# A minibinder on the surface of 7,8-dihydroneopterin aldolase

The binder covers a patch of 7,8-dihydroneopterin aldolase from Tissierellia bacterium where strands, helices and loops meet, mixing exposed tyrosines with charged side chains. The binder has 63 residues, forming an N-terminal loop and two helices. Every structure and outcome here is computed, and none rests on a binding measurement.

Target sequence: MDKLIIKDMRLYGYHGVFEQEKQEGQPFLLQAELWIDKRNTTEENLETTVNYAACYEEIKEVFARPYMLLENLSLAMIEALFAYDERIKEVCITVEKLRPPVAGDLGSLGVVLCRQRKSISL

Starting binder: QLRFNGYADYERMNERQRRLYREYVERVRAAHQAHQDAGASDDSEFMEEYERLREEFLRALAA

Computed backbone of the complex, before any changes:
């Protein structure tokens, strides 16, 4: 399987449980890792590979809706990617708050979620 | 360094400080919307503006 990586996705959003997060928002840093099972072909064209720019657009679309928990945001992104292209077999999403409202802490706070596509027998 | 920690900090603000915060939030949200309307591929340029707006607000809050 081929691995596609989308790094350093810098998005501003309103996710979180605190009112400041919901009203003011904050910067986030995202990463996606996709494992792709290509169809058996040697042709070079856009139909024979997963469109990574479209995958980024799927992530941005999900990100635009506020979530209270980053785990649920990440899961929604994974499901959107699976729905976008059946050749995507596994996804790891990293979502980090770059300005978390946590006293005494420095740096970032986030989650990493990984999921494999479940097979459907038929 | 002053740490702005969510709604609890807002509840402790006087009326001037709360007005400054609401104006700051309006400016951030408006700038973010304008950035998205311009079709930017990510928010990196907006994040620079966000940082400037936030620093201005924190200085005004401390005055």
């Amino acid at each position: 399987m081929d691995k596609l990586i989308i790094k350093d996705m810098r998005l501003y959003g309103y996710h979180g449980v605190f009112e400041q997060e919901k009203q003011e928002g904050q910067p986030f840093l995202l990463q996606a890792e996709l494992w792709i099972d290509k169809r058996n072909t040697t042709e070079e064209n856009l139909e024979t590979t997963v469109n990574y720019a479209a995958c980024y657009e799927e992530i941005k679309e999900v990100f635009a809706r506020p979530y209270m928990l980053l785990e649920n945001l990440s899961l929604a992104m994974i499901e959107a990617l699976f729905a976008y292209d059946e050749r995507i077999k596994e996804v790891c999403i990293t979502v980090e708050k770059l300005r978390p409202p946590v006293a005494g802490d420095l740096g970032s706070l986030g989650v990493v979620l990984c999921r494999q596509r479940k097979s459907i027998s038929l | 360094q002053l740490r702005f920690n969510g709604y609890a900090d807002y509840e402790r603000m006087n009326e001037r400080q709360r007005r400054l915060y609401r104006e700051y939030v309006e400016r951030v949200r408006a700038a973010h919307q304008a950035h998205q309307d311009a079709g930017a591929s990510d928010d990196s340029e907006f994040m620079e503006e966000y940082e400037r707006l936030r620093e201005e607000f924190l200085r005004a809050l401390a005055a």

At the outset, the binder's loop lies beside target E19 and Q20, its first helix crosses target E24, Y14 and Y12, and its second helix runs from target R10 to R99. Each round edits the running best, initially the starting binder, and is compared with it.

## The helical face and its flanking loops

Round 1 makes R3Q+A40G+R54F, and predicted affinity falls sharply. Binder F54 still touches target R99, without the like-charge pairing of R54, while loop position 3 loses its faint contact with target G104 and D105. Position 40 stays off the interface. The binder repositions, releasing F4 from target Q20 and Y24 from target E24, which may outweigh any electrostatic relief.

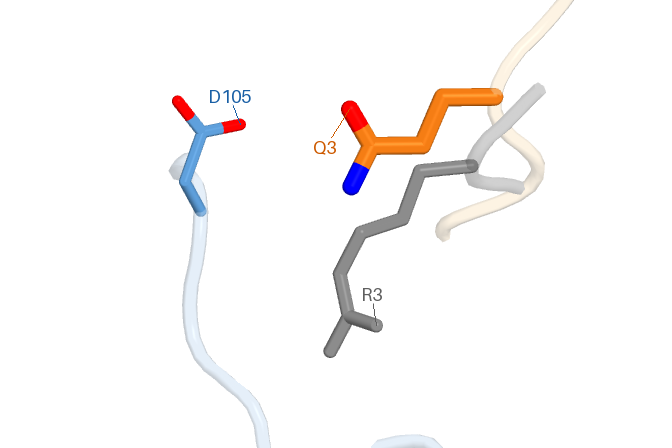
R3Q near target D105, with the old side chain gray, the new one orange and target residues blue. These views use one predicted model apiece and draw its polar contacts as dashes; some don't hold up in repeat predictions, and the text doesn't count them.

With N5S+R29I+D42S in round 2, predicted affinity drops steeply, and no reliable binding mode emerges. Binder N5 and D42 only graze the target beforehand, but R29, on the first helix, lies against target Y14 and hydrogen-bonds to the Q23 backbone. Isoleucine cannot make that bond, a plausible contributor.

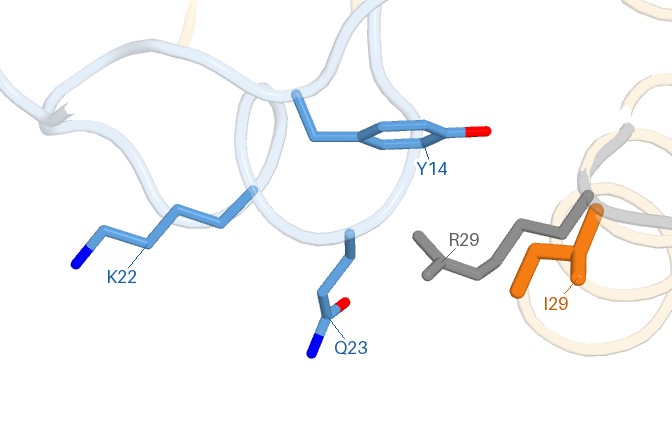
R29I overlaid on the earlier pose, with target Y14, K22 and Q23.

Y7R+F46I+M47Q brings a large fall in predicted affinity in round 3, leaving the placement uncertain. Binder Y7 had touched target E19; on the second helix, F46 had met target Y12, and M47 target R10, L11, Y12 and P27. Removing a ring and adding an amide may weaken this largely nonpolar cluster.

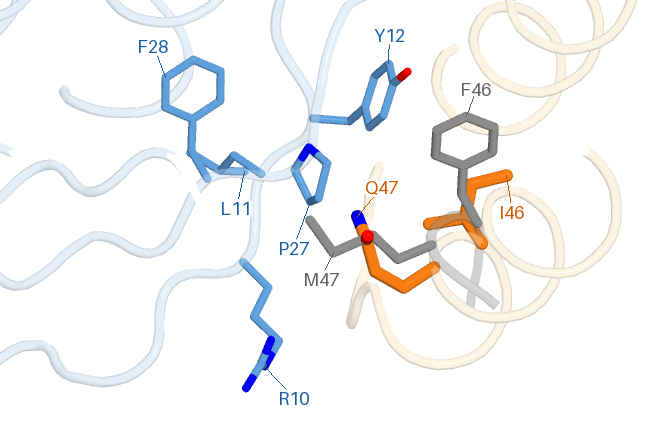
M47Q and F46I overlaid on the earlier pose, with target R10, L11, Y12 and P27.

Round 4 tries Y21H+S41Y+F46W, and predicted affinity falls. On the first helix, binder H21 gains a hydrogen bond to target E24, but binder Y24 loses its own. W46 keeps the contact with target Y12, whereas Y41, between the helices, gives up the backbone hydrogen bond to target K60. The losses apparently outweigh the gain.

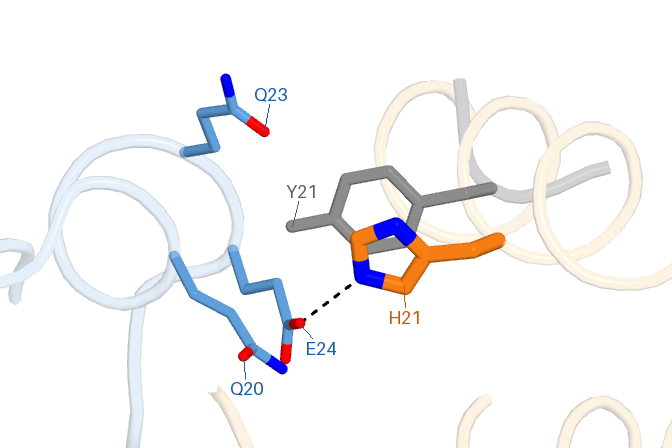
Y21H beside target Q20, Q23 and E24.

In round 5, Y7A+A8V+S41P makes predicted affinity rise, and the variant becomes the running best. Binder P41 retains the backbone bond to target K60, and its ring may stiffen the connecting loop. Neither A7 nor V8 holds a lasting contact, and binder F4 moves from target Q20 to A103. The contacts do not clearly explain the gain.

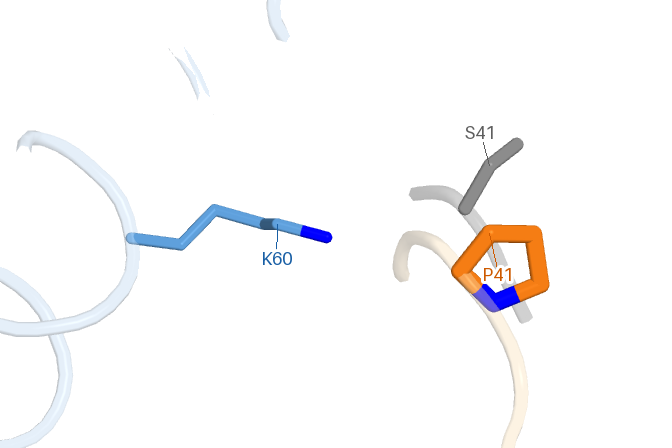
S41P beside target K60.

## Along the target's Y12, E24 and R99

Round 6 introduces F4V+N5S+Y50E; predicted affinity falls heavily, and the complex cannot be modelled with confidence. Binder F4 had rested on target A103, with N5 brushing P100 and V102. On the second helix, Y50 had covered target Y12 and P27 and hydrogen-bonded to R99. Glutamate could pair with arginine, but seems a poor replacement for that ring.

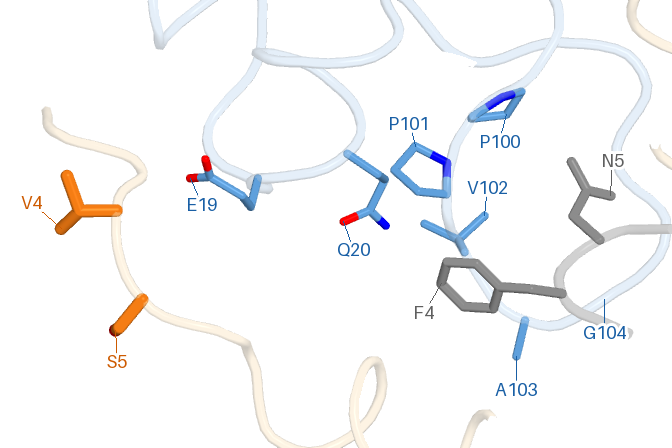
N5S and F4V overlaid on the earlier pose, with target Q20 and P100 to G104.

Predicted affinity also falls far with V25N+P41Y in round 7. Binder V25 fits against target Q23 and E24, whereas the more polar N25 only skims Q20 and E24, and the binder settles differently. Tyrosine at 41 again lacks the bond to target K60, suggesting that a bulky ring suits this loop poorly.

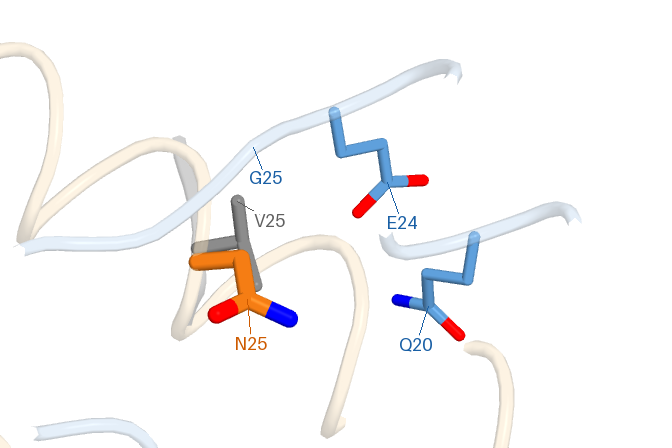
V25N with target Q20, E24 and G25, the old binder overlaid on the new pose.

Round 8 combines Y21F+D43W+Y50W, and predicted affinity falls substantially. Binder Y21 bonds to target E24 in the running best; F21, lacking the hydroxyl, touches Q23 instead. W43 spreads over target R10, L11, Y12 and P27 but loses aspartate's bond to the Y12 backbone, and W50 bonds to Y12 rather than R99. Binder P41, M47 and R54 lose contact with target K60, R10 and R99, respectively. The larger rings may crowd out their neighbours.

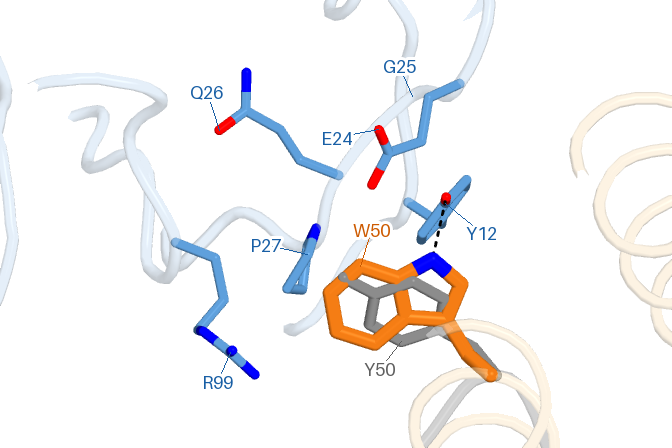
Y50W among target Y12, E24, P27 and R99.

F4V+H32S+R54D, in round 9, lowers predicted affinity greatly and yields no dependable pose. Aspartate at binder position 54 might complement target R99. However, valine offers target A103 less surface than F4, and serine is probably too short to replace H32, which nestles against target Y12 and Y14 and hydrogen-bonds to the latter.

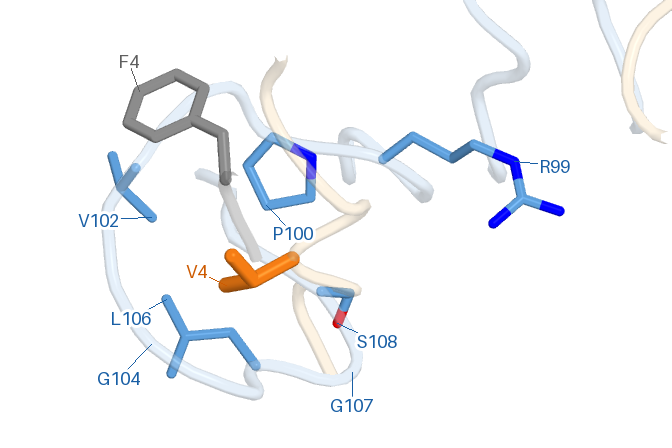
F4V overlaid on the earlier pose, with target R99, P100, V102 and G104.

After Y24F+R29E+E51Q in round 10, predicted affinity falls steeply and the docking is unresolved. Each edit removes a polar partner: binder Y24's hydroxyl for target E24, R29's donor group for the target K22 and Q23 backbone, and E51's charge for a salt bridge with target R99. Their separate costs are unknown.

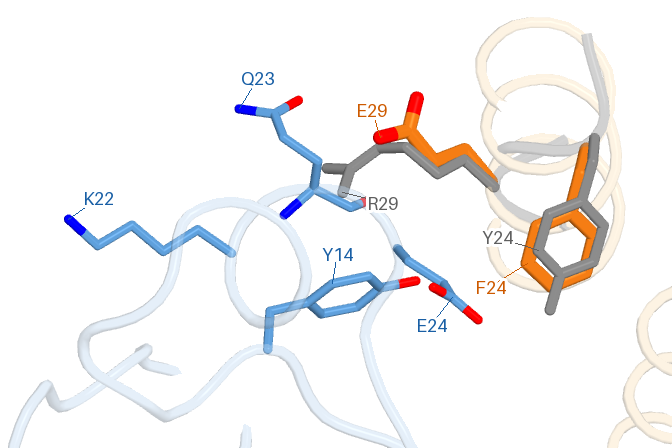
R29E and Y24F overlaid on the earlier pose, with target Y14, K22, Q23 and E24.

Round 11 makes H32I+F46G, with a large drop in predicted affinity and no trustworthy complex. Both original binder rings lie against target Y12, and H32 also bonds to Y14. Isoleucine cannot supply that bond, while glycine removes a side chain and tends to destabilize helices, so both fit and fold may suffer.

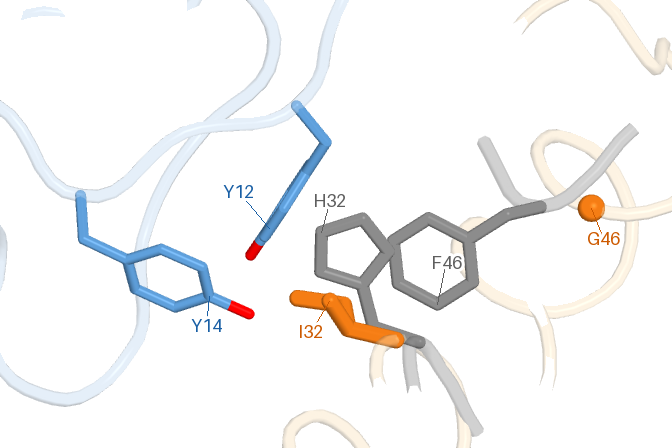
H32I and F46G overlaid on the earlier pose, with target Y12 and Y14.

## The N-terminal loop and the tyrosine patch

With Y10V+M47I in round 12, predicted affinity rises, and these edits are carried forward too. Binder V10 keeps tyrosine's contact with target Q20, and I47 keeps methionine's with target R10, L11, Y12 and P27. Elsewhere, binder A7 reaches target P101 and the V8 backbone bonds to Q20, although binder R29 leaves target Y14. A better-seated loop may explain the gain, but neither edit is tested alone.

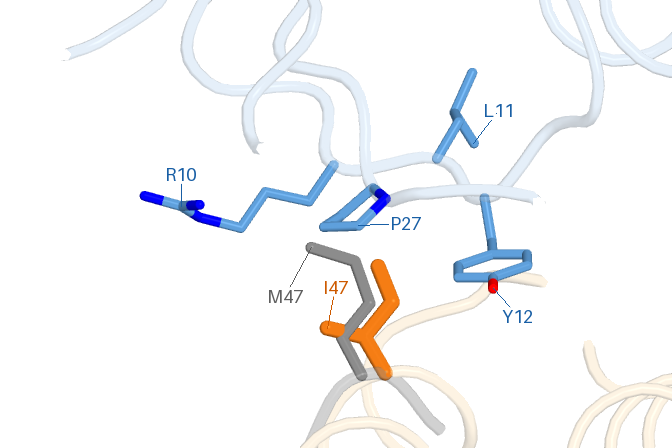
M47I against target R10, L11, Y12 and P27.

Round 13 tests N5S+Y21A+R29E, and predicted affinity plunges, with no convincing pose. In the running best, binder N5 hydrogen-bonds to the backbone of target V102, G104 and L106, a network that serine is unlikely to span. The other edits remove the groups through which binder Y21 bonds to target E24, and R29 to the target Q23 backbone.

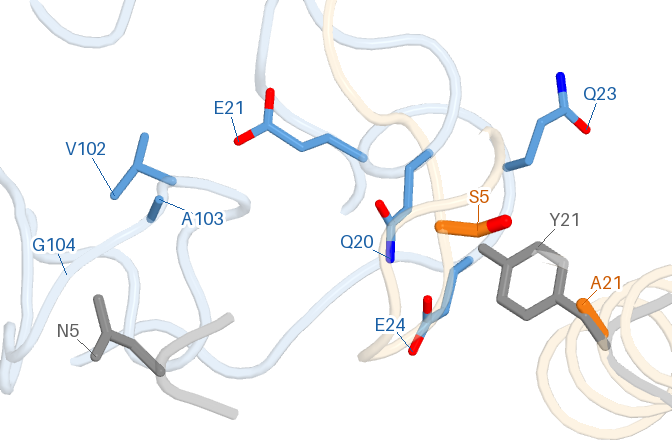
N5S and Y21A overlaid on the earlier pose, with target Q20, E24, V102 and G104.

For H32F+E51P in round 14, the fall in predicted affinity is large and the binding mode uncertain. Phenylalanine keeps a ring at binder position 32 but cannot hydrogen-bond to target Y14. Proline removes the salt bridge to target R99 and may distort the second helix.

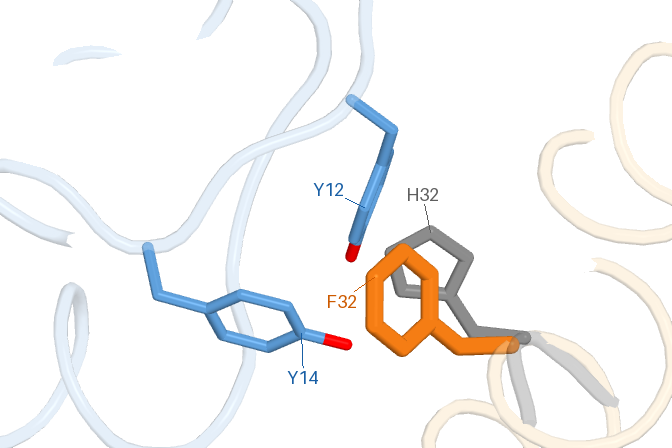
H32F overlaid on the earlier pose, with target Y12 and Y14.

Round 15 applies V8G+F46H+L61I, and predicted affinity falls. Binder G8 loses the backbone bond to target Q20, H46 disengages from target Y12, and position 61 remains off the interface. As the binder moves, its R29 regains target Y14, H32 bonds to the target Y12 backbone and R54 pairs with target E24. These gains apparently fail to offset the losses, which include binder N5 leaving target L106 and A7 leaving P101.

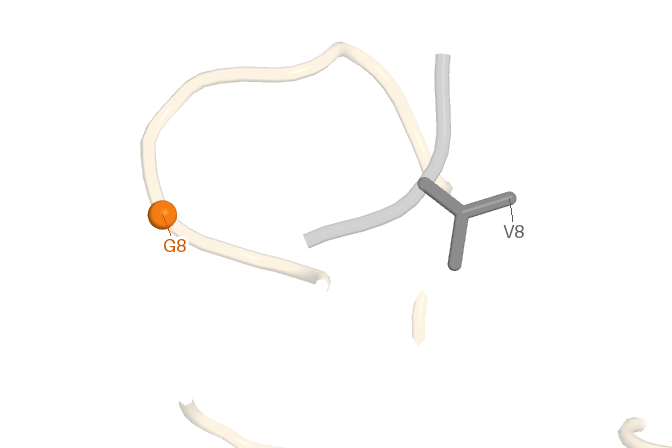
V8G with the old binder overlaid on the new pose and no target residue near enough to draw.

F4Q+F46M sends predicted affinity far down in round 16, and no pose is secure. Binder F4 had covered target P101, V102 and A103, and F46 had met target Y12. Both replacements are flexible and lack a ring, so they probably fit these surfaces less well.

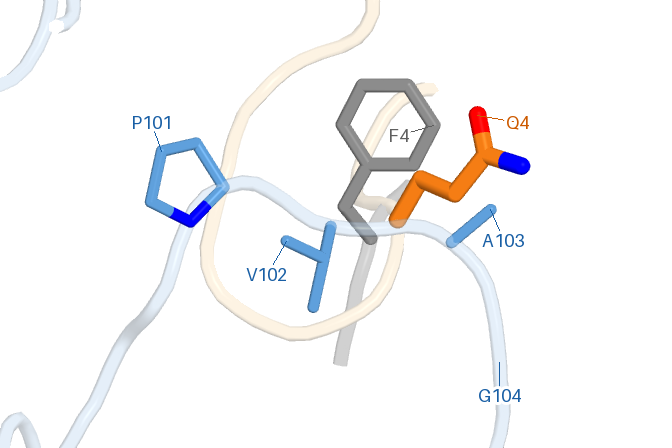
F4Q overlaid on the earlier pose, with target P101, V102, A103 and G104.

## The assembled interface

The overall best comes from round 12 and carries Y7A+A8V+Y10V+S41P+M47I. Its predicted affinity is far above that of the start, and its interface is modelled with confidence.

Final binder: QLRFNGAVDVERMNERQRRLYREYVERVRAAHQAHQDAGAPDDSEFIEEYERLREEFLRALAA

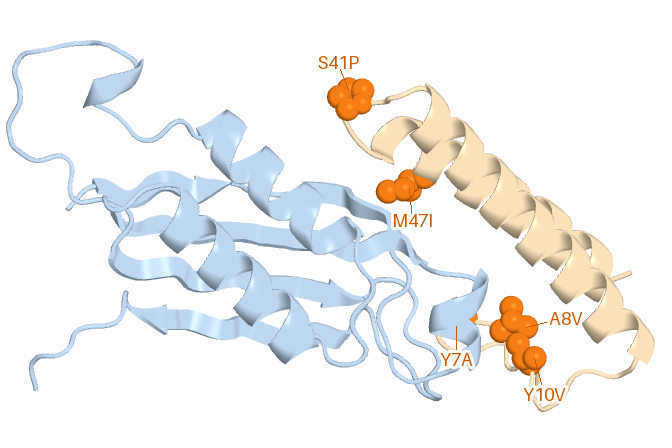
The final complex, target pale blue and binder pale orange, with changed side chains as orange spheres.

Because edits always come in groups, preferences at single positions remain inferences. Around target Y12, Y14 and P27, the predictions favor a largely nonpolar binder face of V28, F46, I47 and Y50, with H32 bonding to target Y14 and D43 to the Y12 backbone. Along target Q23 and E24, they favor the binder's hydroxyl-bearing Y21 and Y24, compact V25 and hydrogen-bond donor R29. Target R99 is served by acidic binder E51, and target K60 by the backbone of binder P41.

For the binder's N-terminal loop, they favor aromatic F4 and the amide of N5 against the target loop from P101 to L106, with small nonpolar side chains at 7, 8 and 10. They weigh against tyrosine at binder position 41, paired tryptophans at 43 and 50, replacing F4, H32 or F46, and stripping away the polar partners of target Q23, E24 and R99.